Client: Which surface of the target does this minibinder cover?

Consultant: The target is a YozE SAM-like domain-containing protein from Paenibacillaceae. The binder's two helices cover its N-terminal helix and a later helix-loop-helix stretch, where hydrophobic side chains lie among charged ones. Every structure and outcome here is computed, and none rests on a binding measurement.

Client: The target sequence is: MSFDDLLKDLQGQKDVQEDPNNISLSKLFNDSFMRKHTRHQSFDEFNEKGNFQVQTYEDVSNILEELYDRHVARETDFRDWNHMLDTAKKEYNPS

The starting binder is: SREELIEIAKELAKAERAFNRNIHAITREVIPKLEKAGGGEAKFLEKILFNLQQIYSRVKKANEKTAESIKRRVEELDN

The predicted pose of the binder on its target:
């Protein structure tokens, strides 16, 4: 919780920090996706290459976006994290 | 008082936003220099970026703990 989130809580605004429809990173970045779009066999391998420990969206939020964007650009065909994430969401097929 | 805690939270929010703006600006300035650098300069810039990441995550965690503490104190005063 940031201080801005705290102020919203204390001044009578609704709690809005829920993330109602995010597909988990493990489902989005399955091995098939990672082999298709990167040289890595898994999302864990991709992150280990850059010394990142990423399981959740919160983990990504703790990384300076410029550093993670650089990692994505260096290790995949995507421009940045948002491009990679948007592509994974578009290709995701829950079945 | 509740009002005093809210004023403290407002000042902490200002400081948090300023810190975030500054650390992102520094990171954006360093990365292009690293892309052009070689040898010892590149190693130095990599170390700077690693340290910036450590600072960012530690400050974020400390701010979260402080916000939780203020929230608990206000809840005590409201009851």
């Amino acid at each position: 919780m940031s201080f801005d989130d705290l102020l919203k809580d204390l001044q009578g605004q609704k709690d809005v920090q829920e993330d109602p429809n995010n597909i988990s990173l493990s489902k989005l970045f399955n091995d098939s996706f990672m082999r298709k779009h990167t040289r890595h066999q898994s999302f864990d391998e991709f992150n280990e290459k850059g010394n990142f420990q990423v399981q959740t969206y919160e983990d990504v939020s703790n990384i300076l976006e410029e550093l993670y964007d650089r990692h994505v650009a260096r290790e995949t065909d995507f421009r940045d994290w948002n491009h990679m994430l948007d592509t994974a969401k578009k290709e995701y097929n829950p079945s | 008082s509740r009002e005093e805690l809210i004023e403290i939270a407002k000042e902490l929010a200002k400081a948090e936003r300023a810190f975030n703006r500054n650390i992102h600006a520094i990171t954006r300035e360093v990365i292009p220099k690293l892309e052009k650098a070689g040898g010892g300069e590149a190693k130095f810039l990599e170390k700077i970026l690693f340290n910036l990441q450590q600072i960012y995550s530690r400050v974020k965690k400390a701010n979260e703990k402080t916000a939780e503490s203020i929230k608990r104190r206000v809840e005590e005063l409201d009851n």

In binder helix 1, T27 rests against target E66 and L67; in helix 2, K60 hydrogen-bonds to target N62. Would a variant with T27Y and K60T be preferred over the start?

Consultant: No, the start is predicted to bind far better and is the current lead. The variant has no reliable placement on the target. Tyrosine may crowd the interface, but either edit could be responsible.

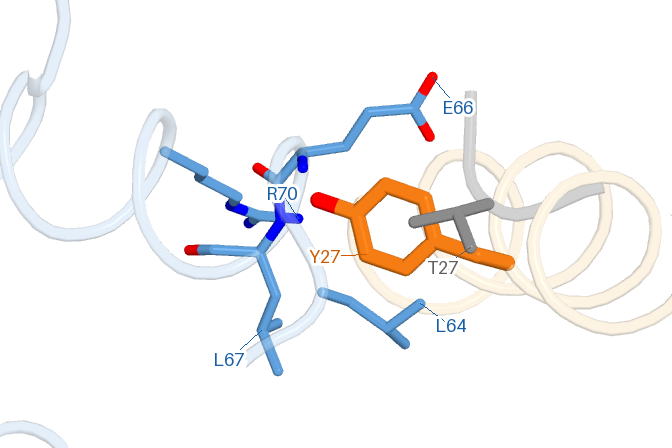
T27Y beside target L64, E66, L67 and R70, with the old side chain gray, the new one orange and target residues blue. Only one of the repeated predictions is pictured each time, with dashes for its possible hydrogen bonds; the text goes by what most predictions agree on, which may be fewer bonds.

Client: Binder R28, in helix 1, forms salt bridges with target E65 and E66, while E46, in helix 2, grazes target R70. Does a variant with R28K and E46L bind less well?

Consultant: Yes, far less well in the prediction. No trustworthy complex emerges, so contacts cannot explain the loss or separate the edits.

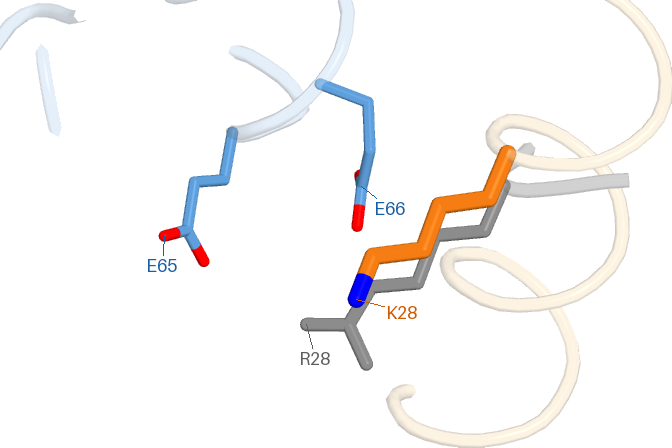
R28K with target E65 and E66.

Client: Binder Q53, in helix 2, hydrogen-bonds to the target backbone at N62 and L64 and touches target I63 and L67. Would Q53N make the binder better?

Consultant: Probably not; it looks unchanged. Asparagine keeps that packing and the bond to target L64, which suggests the shorter amide suffices.

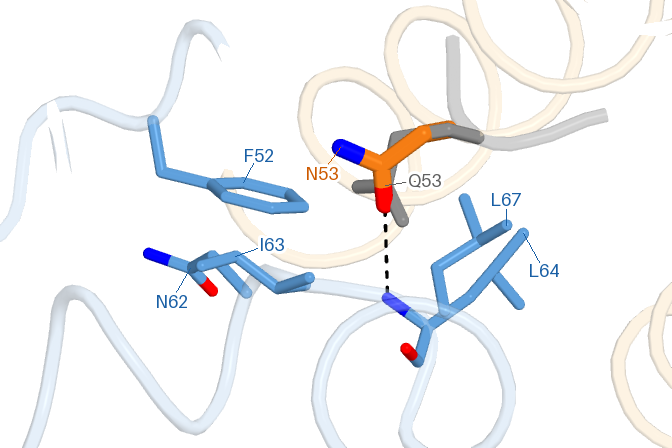
Q53N with target N62, I63, L64 and L67.

Client: Binder E16, in helix 1, lies against target F3 and hydrogen-bonds to its backbone, close to the target's acidic D4. Would E16K be preferred, together with T27N opposite target E66 and L67?

Consultant: No, the current lead is expected to bind better. The binder shifts: K16 pairs with target D9 and touches target L10, while N27 makes little contact. Losing the backbone bond may unseat the helix, though neither edit is isolated.

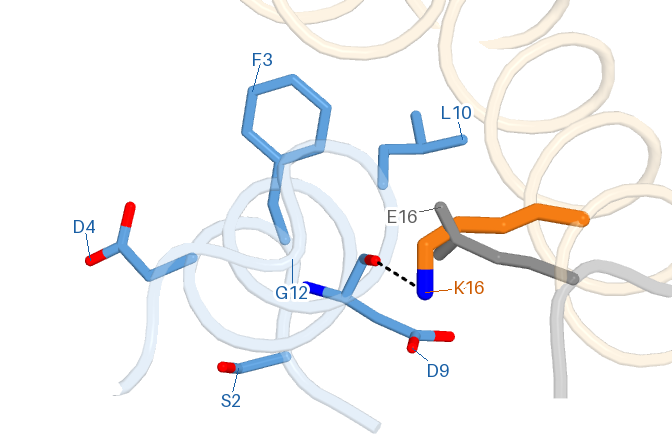
E16K with target F3, D4, D9 and L10.

Client: Binder L34, in helix 1, just brushes target R70. Does the L34K variant bind less well?

Consultant: No, just as well, as modelled. Lysine approaches the positive target R70 and R74, but water may soften repulsion at this edge.

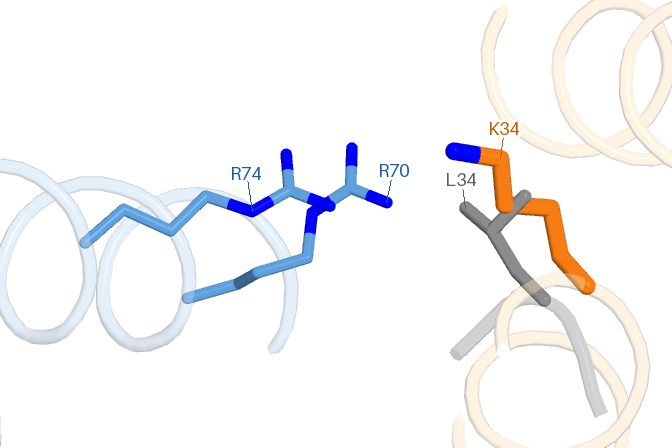
L34K with target R70 and R74.

Client: Would T27R alone, replacing the threonine against target E66 and L67, improve the binder?

Consultant: Probably not; it looks far worse, with no dependable docking arrangement. Despite the nearby negative charge, arginine is probably too large for this spot.

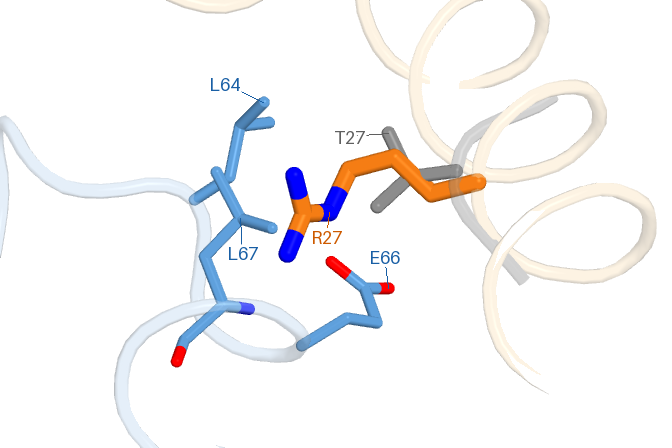
T27R laid onto the earlier design's pose, with target L64, E66 and L67.

Client: Binder A9, in helix 1, touches target L7, and E68, in helix 2, scarcely reaches target M1. Would A9W with E68I be preferred?

Consultant: No; neither design is predicted to bind better. Tryptophan spreads over target F3, L6, L7 and L10 and hydrogen-bonds to the F3 backbone, while I68 grazes target L6. Losses elsewhere, including binder R2's bond to the target L10 backbone, may offset the gains.

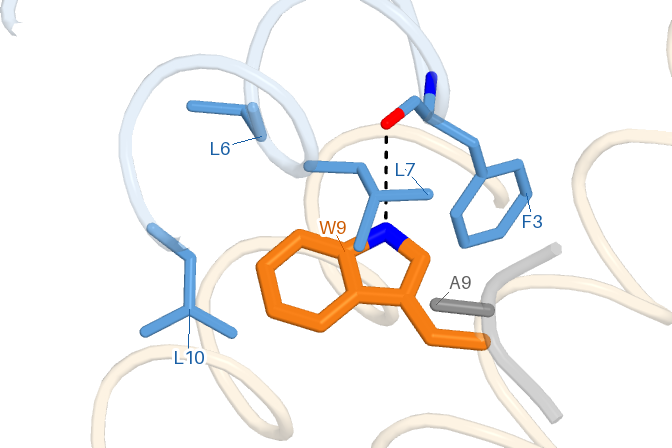
A9W with target F3, L6, L7 and L10.

Client: Binder E64, in helix 2, sits near target E58. Does the E64K variant bind less well?

Consultant: No, it is predicted to bind better and becomes the current lead. Lysine forms a salt bridge with target E58, so the likely gain is repulsion turned into attraction. Binder K60 also moves from target N62 to S61.

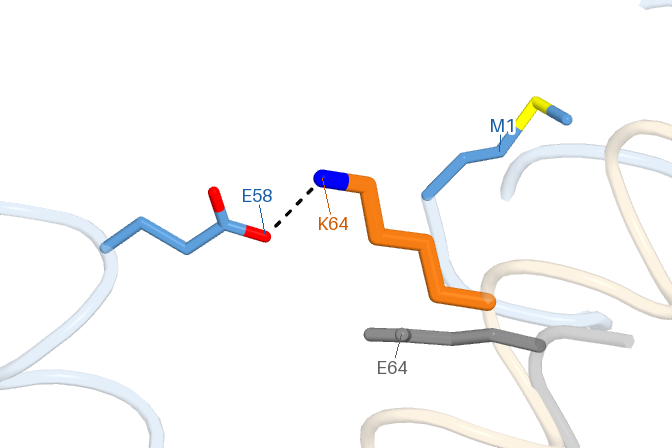
E64K with target M1 and E58.

Client: In this lead's helix 1, K10 lies against target L7 and E35 only skims target R70. Would K10E with E35D make the binder better?

Consultant: Probably, yes, and both edits join the current lead. E10 still touches target L7, D35 forms a salt bridge with target R70, and binder I31 now meets that arginine too. The shorter acid may hold it more favorably, but K10E could also contribute.

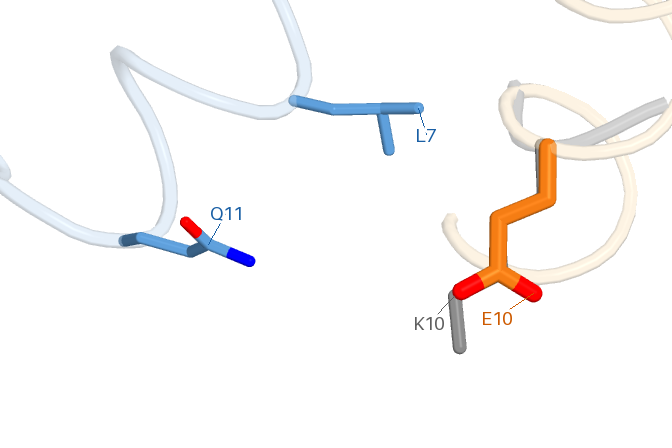
K10E with target L7 and Q11.

Client: Would A9F with D35Q be preferred, replacing the alanine against target L7 and the acid paired with target R70?

Consultant: No, the current lead's computed binding is far better. Phenylalanine contacts target L6 and L10 instead, and glutamine finds no lasting partner. The lost salt bridge may matter, even though binder E46 now pairs with target R70.

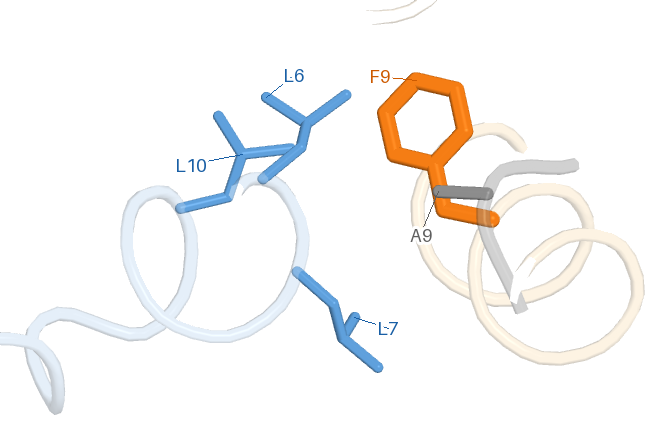
A9F with target L6, L7 and L10.

Client: Binder Y56, in helix 2, lies across target N62, I63 and L64, and T27 touches target E66. Does a variant with T27F and Y56D bind less well?

Consultant: Yes, predicted binding is far poorer, and its placement is uncertain. Phenylalanine may crowd position 27, while aspartate puts charge where an aromatic ring covers hydrophobic residues. Either could be enough.

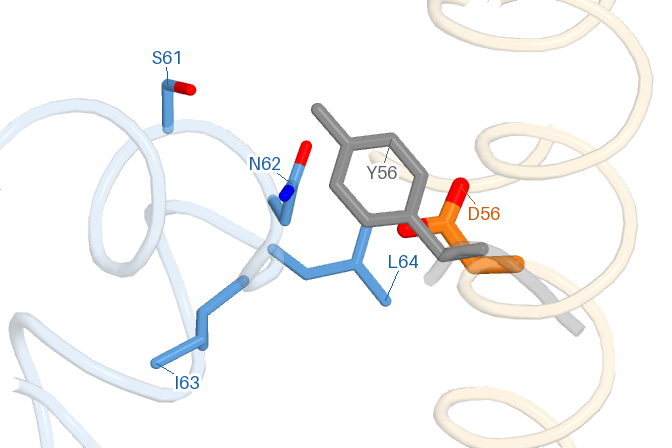
Y56D with target S61, N62, I63 and L64.

Client: Would A9S with D35I help, again at the contacts with target L7 and R70?

Consultant: Probably not; it looks far worse. Serine still touches target L7, but isoleucine has no stable contact, and binder I31 loses target L67 and R70. Both variants that neutralize D35 fare badly, which points to its charge, although each also alters A9.

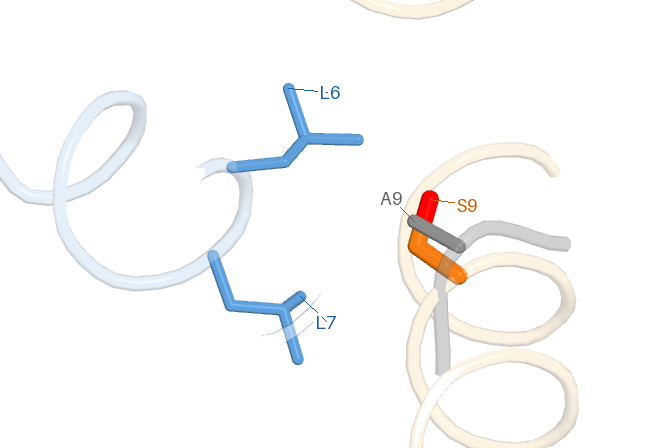
A9S with target L6 and L7.

Client: Binder R28 pairs with target E65 and E66, and E68 now rests on target M1. Would R28N with E68L be preferred?

Consultant: No; expected binding is about equal. N28 still touches target E66, and L68 touches target M1. The arginine's salt bridges appear dispensable, at least in this combination.

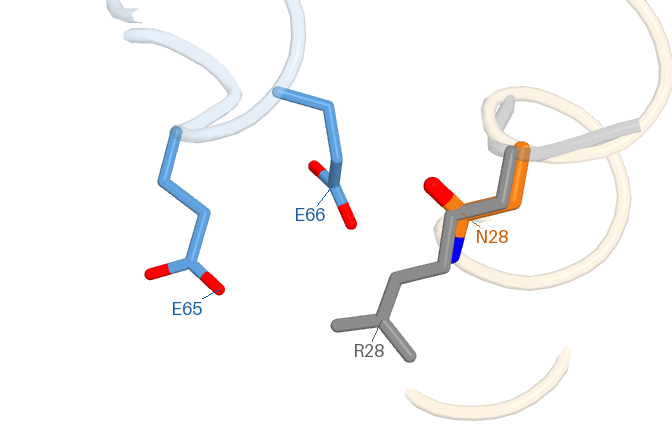
R28N with target E65 and E66.

Client: Binder I31, in helix 1, nestles among target E66, L67 and R70. Does I31Y weaken binding when combined with R28G, at the arginine facing target E65 and E66?

Consultant: Yes, greatly, in the prediction, which offers no convincing complex. Glycine may destabilize the helix and tyrosine may not fit; their effects cannot be separated.

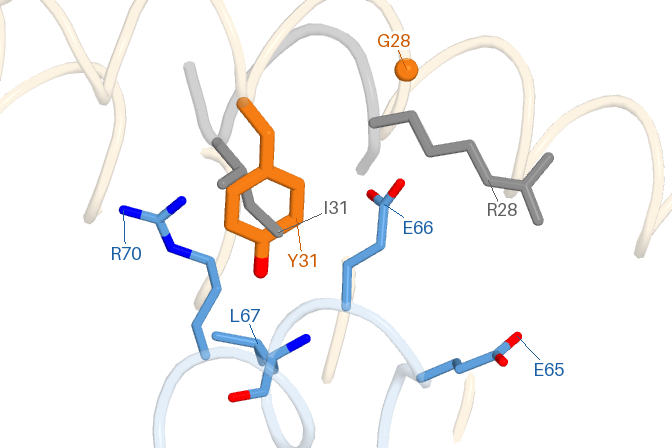
I31Y and R28G with target E65, E66, L67 and R70.

Client: Binder K64 pairs with target E58. Would K64M make the binder better?

Consultant: Probably not; it looks worse. Methionine hardly reaches target M1 or E58. It is similar in size to lysine but neutral, which supports charge as the useful feature here.

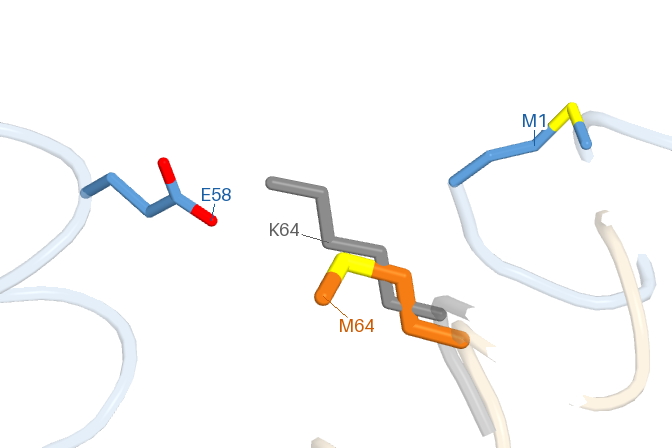
K64M with target M1 and E58.

Client: Binder L12, in helix 1, leans on target F3. Would the L12A variant be preferred?

Consultant: No; neither has a predicted advantage. Alanine still touches target F3, and other binder residues around that ring may make leucine's bulk unnecessary.

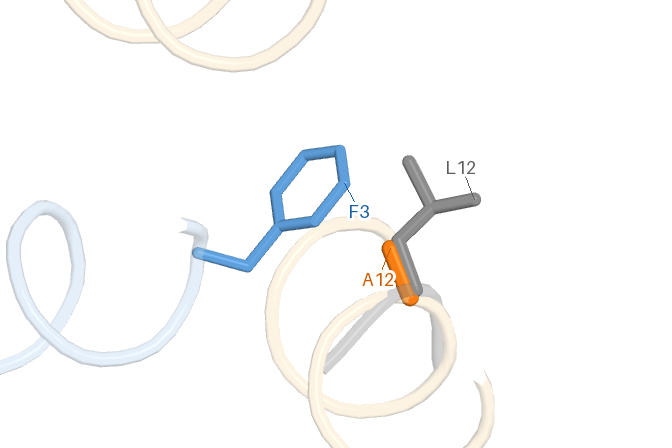
L12A with target F3.

Client: Does L12M, at the same contact with target F3, bind less well?

Consultant: No, it is modelled to bind just as well. Methionine keeps the contact, so this position seems to accept nonpolar side chains of different sizes.

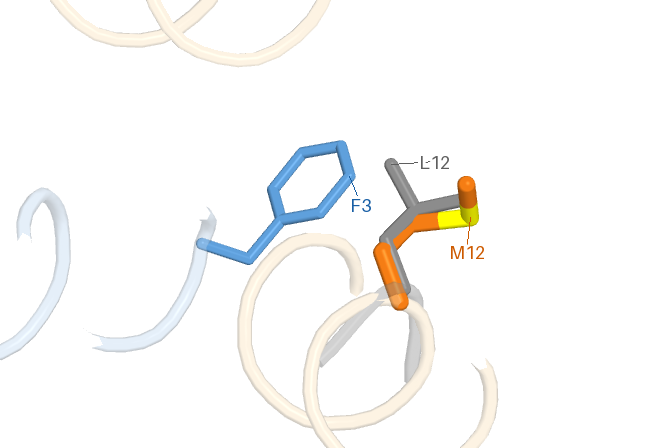
L12M with target F3.

Client: Would T27V, at the threonine against target E66, improve the binder?

Consultant: Probably not; it looks unchanged. Valine touches target L64, E66 and L67. It has threonine's shape without the hydroxyl, suggesting that fit matters more than polarity here.

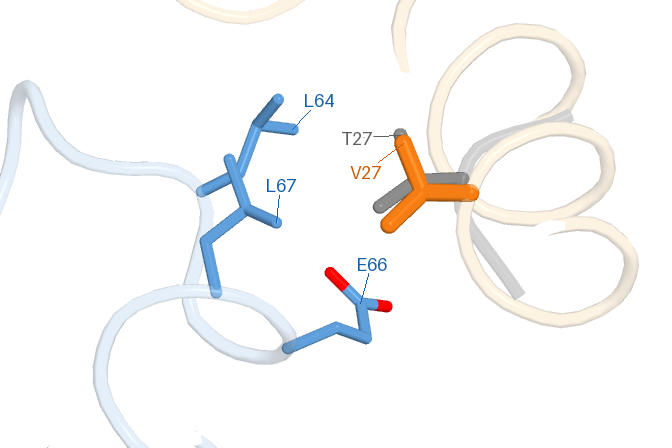
T27V with target L64, E66 and L67.

Client: Which design is best overall?

Consultant: The one carrying K10E, E35D and E64K, which has a confidently modelled interface and is predicted to bind far better than the start. Its sequence is: SREELIEIAEELAKAERAFNRNIHAITREVIPKLDKAGGGEAKFLEKILFNLQQIYSRVKKANKKTAESIKRRVEELDN

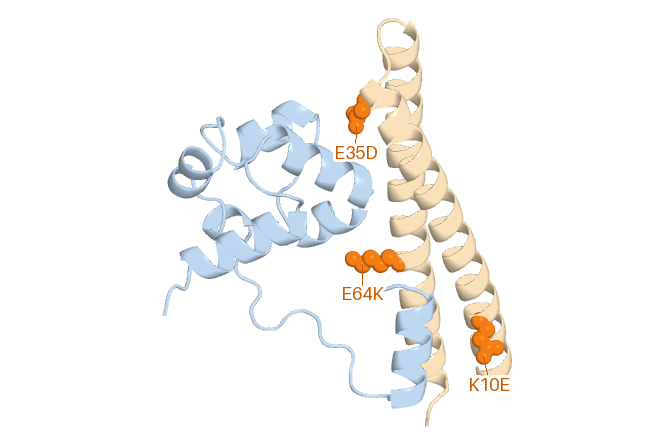
The final complex, with the target pale blue, the binder pale orange and the side chains that differ from the start as orange spheres.

Client: What does this target want from a binder?

Consultant: The predictions favor two packed patches bordered by complementary charges. Binder A9, L12, A13, A67, I70 and V74 give nonpolar cover to target F3, L6, L7 and L10. Binder I23, I31, L49 and Y56 cover target I63, L64 and L67, while binder E16 and Q53 hydrogen-bond to the target backbone. Many of these roles rest on modelled contacts alone.

The clearest preference is for a positive residue at binder position 64, facing target E58. Aspartate at 35, facing target R70, also looks favored, though that evidence comes from paired edits. Position 27 suits a small branched residue, threonine or valine, whereas 12, 34 and 53 tolerate the replacements tried. The predictions argue against arginine at 27 and, less certainly, against aromatics at 27 or 31, lysine at 16, glycine at 28, a neutral residue at 35 and aspartate at 56.